# Side-chain replacements in a minibinder against dihydrofolate reductase

The starting design is a 91-residue minibinder that lays two helices against a patch of strand, loop and helix on dihydrofolate reductase from Alphaproteobacteria. All structures and binding effects here are computed rather than measured, and may be mistaken.

Target sequence: MTKVAVWCRHQNDNIIGIGPHIPWHISSDFKRFRRITEGQNIVAGEKTYESFPNRTLPNRKIYVLTLNKNYEVSDKENHFVVSDINNFQEFEQDLYISGGATIYKLFMNKHEKLMPDIVVDSMYKGEINPDLKGDKIDISECIEIMSKKYFKISSDYEEDNITTTVWVKKGDFVEQSVLKRIILAIENKGAVR

Starting binder sequence: MSNKNLSIPEQKKEVLKLIKQLELFMGEKPVPENFGEQILDYFGIDPDSPLGKELSKFFNDFKEKNPEIKKKKGKVKLKELFKALKEFLKK

On the binder's first helix, Lys17 touches target Phe173, and Leu18 lies along the target's Gly171–Phe173 loop. Binder Gln21 hydrogen-bonds to target Gln176 and the Val174 backbone. Further along, binder Leu22 meets target Ile153, Leu24 reaches target Lys180, and Phe25 faces a hydrophobic patch, while Lys29, in the following loop, hydrogen-bonds to target Ser155. From the second helix, Asp41 forms a salt bridge with target Lys170, and Tyr42 touches target Phe151 and Val168 and pairs backbone to backbone with target Gly171.

Each variant is made from, and compared with, the best design so far, called the parent sequence.

1. F25Y adds a hydroxyl to the binder ring that rests on target Ile153, Leu179 and Ile183. The replacement should make predicted binding tighter, and it is carried forward. Tyr25 covers the same patch, while binder Leu22 gains a contact with target Phe151 and a few contacts elsewhere lapse. A ring with a polar tip may suit a hydrophobic patch bordered by polar residues, though no new hydrogen bond appears in this structure.

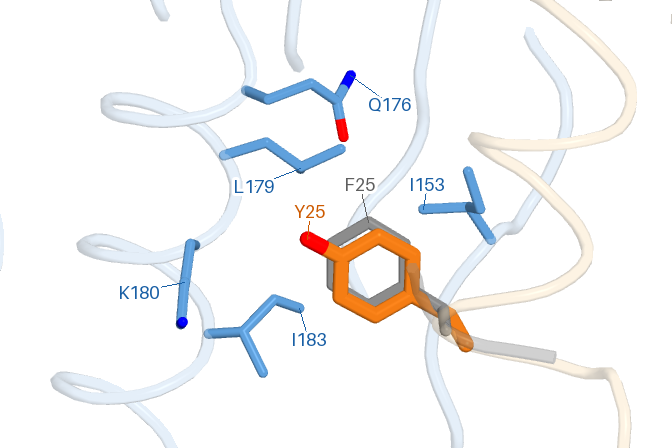
F25Y, with the old side chain in gray, the new one in orange, and target Ile153, Gln176, Leu179, Lys180 and Ile183 in blue. Throughout, dashed lines are the polar contacts of just the one model drawn; the text follows the consensus of the predictions, so the two can differ.

2. L18T+Y25E+G44T changes the leucine on the target's Gly171–Phe173 loop, the tyrosine on its hydrophobic patch, and a loop glycine that grazes target Gly171. For modelled binding, the combination is very harmful, and the parent sequence stays. The binder can no longer be placed reliably. Putting a carboxylate against aliphatic side chains is a plausible cause, but the replacements cannot be judged separately.

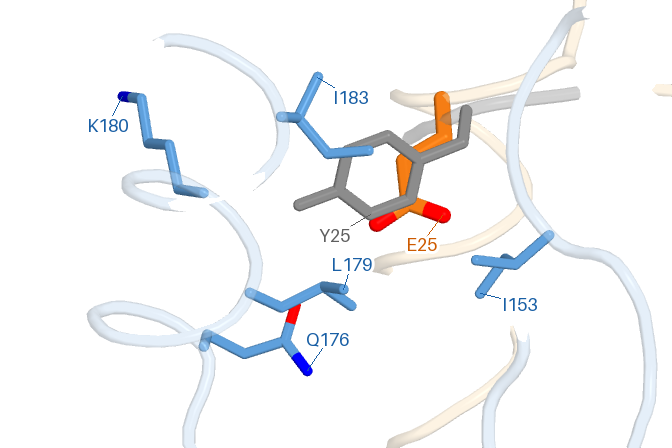
Y25E laid onto the parent's pose, beside target Ile153, Leu179 and Ile183.

3. G44L alters only that binder glycine at the edge of target Gly171. Given this replacement, we would expect improved binding, and it joins the parent sequence. Leu44 lies against target Lys170 and Gly171, probably supplying nonpolar surface for the lysine's aliphatic stem. Distant adjustments may also contribute: binder Tyr25 now hydrogen-bonds to target Gln176 and touches target Lys180, and binder Leu22 contacts target Ile153.

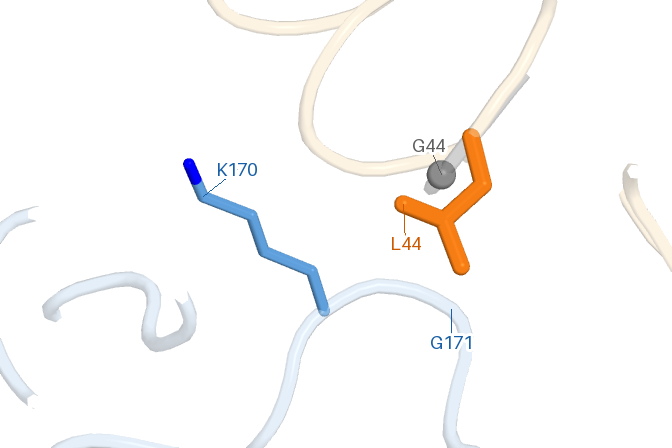
G44L beside target Lys170 and Gly171.

4. D48K reverses the charge of a binder loop residue that has no lasting contact with the target. It appears inconsequential for predicted binding and is not kept. The lysine also stays clear of the target, presumably too far away for its charge to matter much.

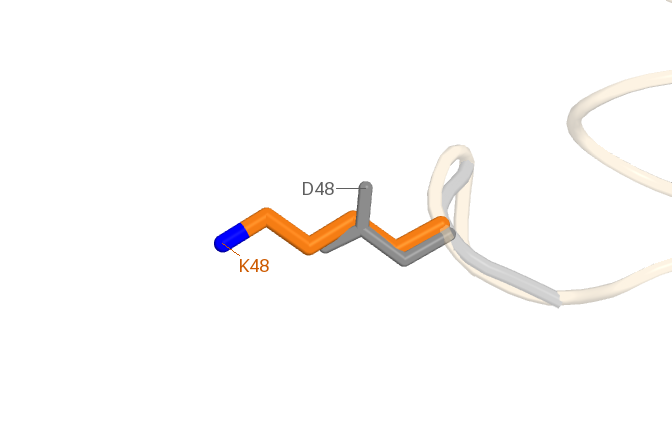
D48K, with no target residue near enough to draw.

5. L22M puts a longer, unbranched side chain where the binder's leucine meets target Phe151 and Ile153. This should make binding much weaker, by the prediction, so Leu22 stays. Met22 holds only target Phe151, while binder Gln21 loses touch with target Ile153 and binder Tyr25 with target Lys180. The flexible methionine may seat this helix less well, although these modest changes hardly explain so large a penalty.

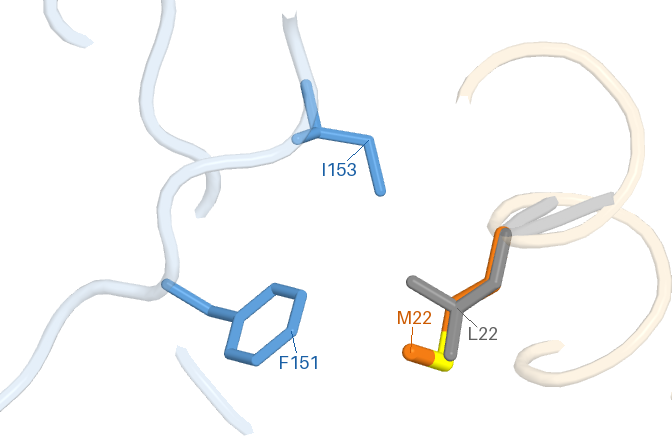
L22M beside target Phe151 and Ile153.

6. E14R+Q38P replaces a first-helix glutamate that has no settled partner on the target and a second-helix glutamine that brushes target Phe151. For computed binding the pair is beneficial, and both are carried forward. Arg14 hydrogen-bonds to the backbone of target Gly171, whereas Pro38 makes no persistent contact. A long hydrogen-bond donor reaching the loop backbone is the simplest explanation, but an effect of proline on the binder's helix cannot be excluded.

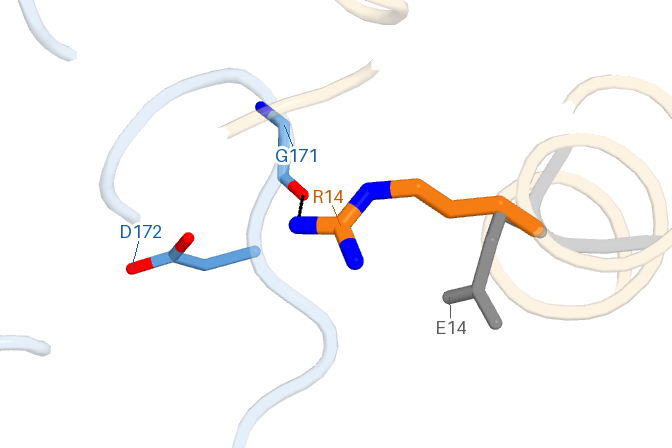
E14R beside target Gly171 and Asp172.

7. L18S+Q21T shortens two first-helix residues. Leu18 covers the target's Gly171–Phe173 loop, and Gln21 by now touches target Ile153 and Phe173 and hydrogen-bonds to target Gln176 and the Asp172 and Val174 backbones. Given the pair, expected binding is diminished, and neither is kept. Ser18 only skims the loop, and Thr21 retains just the bond to target Gln176, apparently being too short to reach the backbone. Binder Leu24 gains target Gln176, while binder Tyr25 loses both that residue and target Lys180.

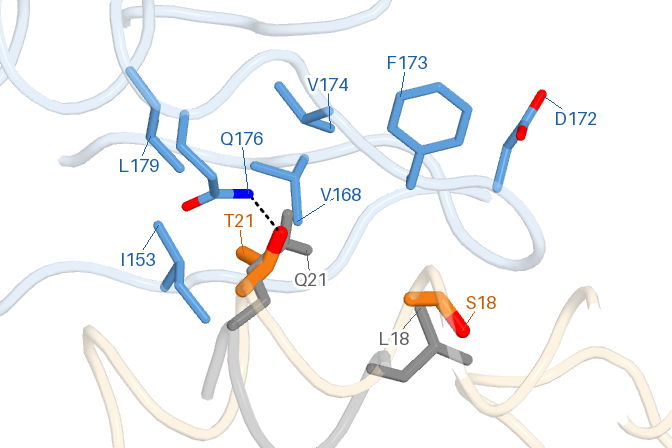
L18S+Q21T, with target residues including Asp172, Phe173, Val174 and Gln176.

8. L24A trims a first-helix leucine in glancing contact with target Gln176 and Lys180. It appears to make little difference to predicted binding, and the parent sequence is unchanged. Ala24 sits free of the target, and binder Tyr25 again loses its hydrogen bond to target Gln176 and its contact with target Lys180. These rim interactions therefore seem to be worth little.

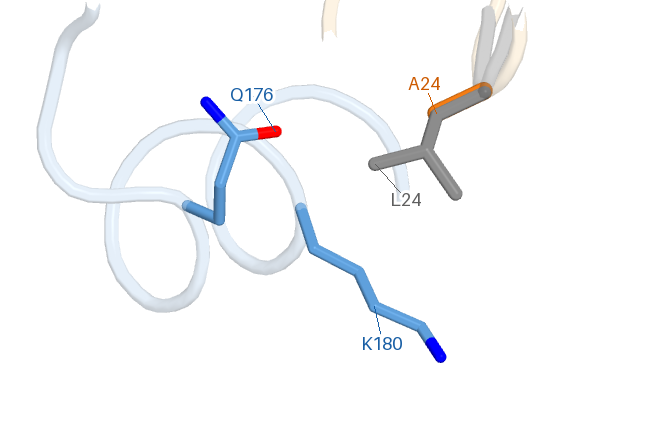
L24A beside target Gln176 and Lys180.

9. Q21R+L22F+Y42M changes the binder's hydrogen-bonding glutamine and two residues resting on target Phe151, of which Tyr42 also pairs with the backbone of target Gly171. Together they should make modelled binding far weaker, and they are dropped. No dependable binding arrangement emerges. Arginine and phenylalanine may crowd the first helix's face, and methionine gives up an aromatic contact, but the blame cannot be apportioned.

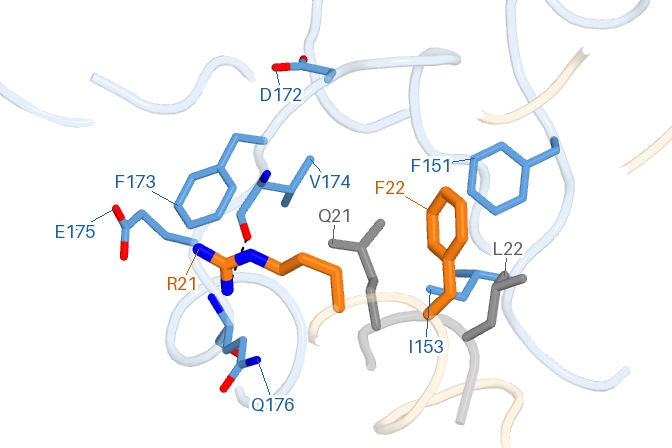
Q21R+L22F, with target Phe151, Ile153 and the stretch from Asp172 to Gln176.

10. Q21M+L24K+M26F alters the same glutamine, the binder's peripheral Leu24, and its Met26, which in the parent sequence leans on target Phe151 and Ile153. For predicted binding the set is severely harmful, and it is not kept. The binder's position becomes uncertain, so new contacts cannot be read. Methionine is about as long as glutamine but cannot reproduce its amide hydrogen bonds, which may matter, as may the bulkier ring at position 26.

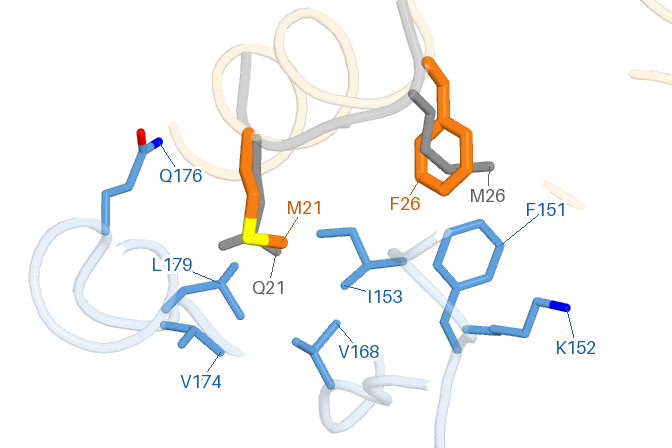
Q21M+M26F, with target residues including Phe151, Ile153, Val174 and Gln176.

11. N3M+K17L+L22M replaces a binder loop asparagine away from the interface, the lysine on target Phe173, and the leucine whose steady partner is now just target Phe151. Given these replacements, we would expect improved binding, and all enter the parent sequence. Met3 stays off the target, while Leu17 and Met22 keep their predecessors' partners. Leucine may be a better neighbor than lysine for that phenyl ring, though no variant isolates it. L22M alone was strongly disfavored in an earlier background, and the contacts do not reveal whether it is now tolerated or simply outweighed.

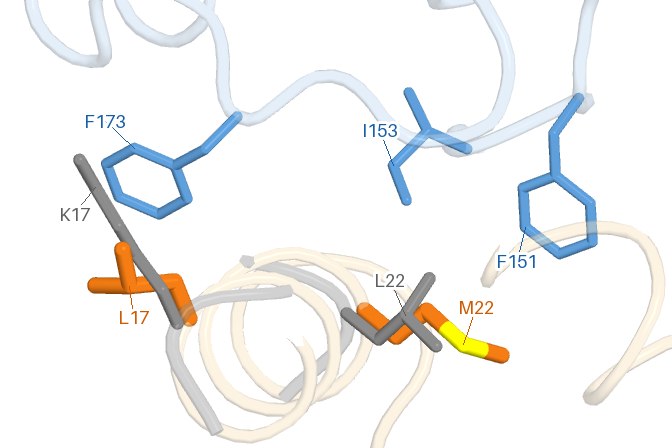
K17L+L22M beside target Phe151, Ile153 and Phe173.

12. Q21H changes only the binder glutamine that touches target Phe173 and bonds to target Gln176 and the Asp172 and Val174 backbones. It appears highly detrimental to predicted binding, so Gln21 stays. The complex no longer takes a trustworthy shape, and here a single replacement is responsible. Histidine can donate and accept hydrogen bonds, but its rigid ring probably cannot present those groups where the amide does.

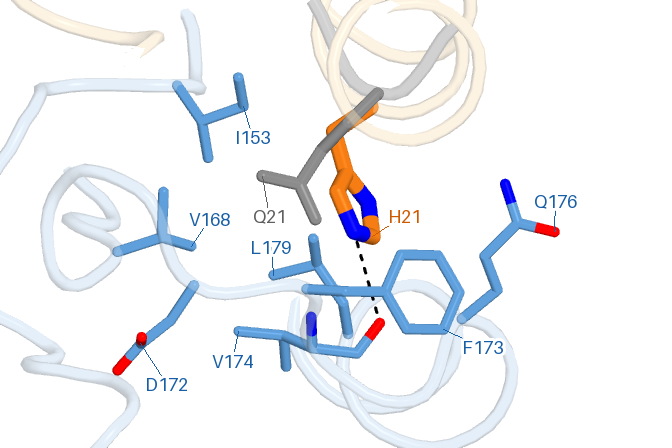
Q21H, with target residues including Asp172, Phe173, Val174 and Gln176.

13. L18K+Y25H replaces the binder leucine on the target's Gly171–Phe173 loop and the tyrosine on target Ile153, Leu179 and Ile183. The pair should make computed binding much weaker, and the parent sequence stands. There is no reliable placement to inspect. One replacement brings a charge to a nonpolar contact and the other a smaller, more polar ring, so either could undermine the hydrophobic fit.

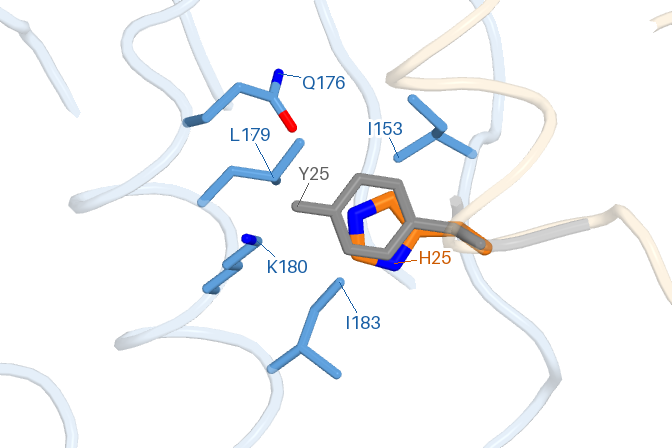
Y25H beside target Ile153, Gln176, Leu179, Lys180 and Ile183.

14. L18N+Q21R changes the binder leucine that covers the target loop and the glutamine that bonds to its backbone. For modelled binding this is very harmful, and neither is retained. Where the binder sits is unresolved. Asparagine offers less nonpolar surface, and arginine's side chain cannot accept a hydrogen bond as glutamine's can, so both holds on the loop may suffer.

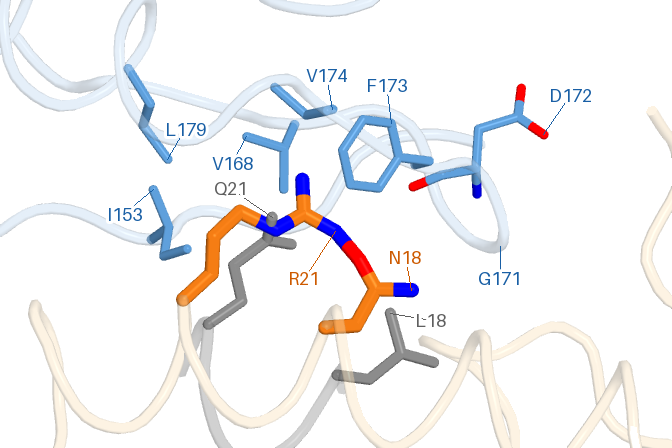
L18N+Q21R, with target residues including Gly171, Asp172, Phe173 and Val174.

15. Q21K+D41Y replaces that glutamine and the second-helix aspartate salt-bridged to target Lys170. Given both, expected binding is greatly diminished, and they are dropped. The binder adopts a different pose, with its Lys21 against target Phe151 and its Tyr41 against target Lys180. Losing the amide and the salt bridge together probably removes interactions that set its orientation.

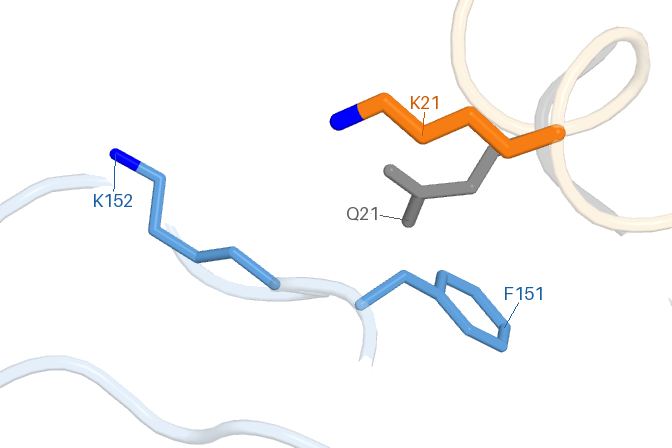
Q21K beside target Phe151 and Lys152, with the old binder laid onto the new pose.

The best design is variant 11, which carries N3M+E14R+K17L+L22M+F25Y+Q38P+G44L. It is predicted to bind far better than the starting design, through a confidently modelled interface.

Final binder sequence: MSMKNLSIPEQKKRVLLLIKQMELYMGEKPVPENFGEPILDYFLIDPDSPLGKELSKFFNDFKEKNPEIKKKKGKVKLKELFKALKEFLKK

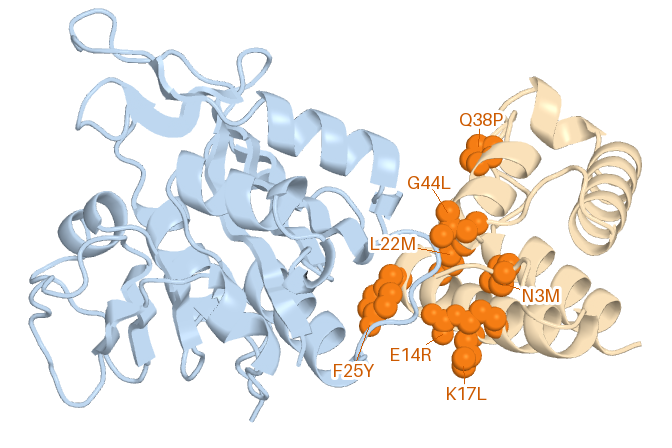
The final complex, with the target in pale blue, the binder in pale orange, and side chains that differ from the start as orange spheres.

The predictions favor a binder that grips the target's Lys170–Val174 loop while covering the neighboring hydrophobic surface. Glutamine at binder position 21 has the strongest support: it bonds to the loop backbone, and every variant lacking it fares worse. Leucine at 18 also looks important, although it is only ever changed in combination. Tyrosine at 25, over target Ile153, Leu179 and Ile183, and leucine at 44, beside target Lys170, each improve predicted binding on their own.

The evidence is less direct for binder Arg14 bonding to target Gly171, Leu17 on target Phe173, Asp41 opposite target Lys170, and Met26 and Tyr42 around target Phe151. Binder position 22 also offers that ring a hydrophobic side chain, but methionine there fares well only alongside other replacements. The changes tried at binder positions 24 and 48 matter little. The predictions argue against giving up the amide at 21 and, more tentatively, against polar or charged residues at 18 and glutamate or histidine at 25.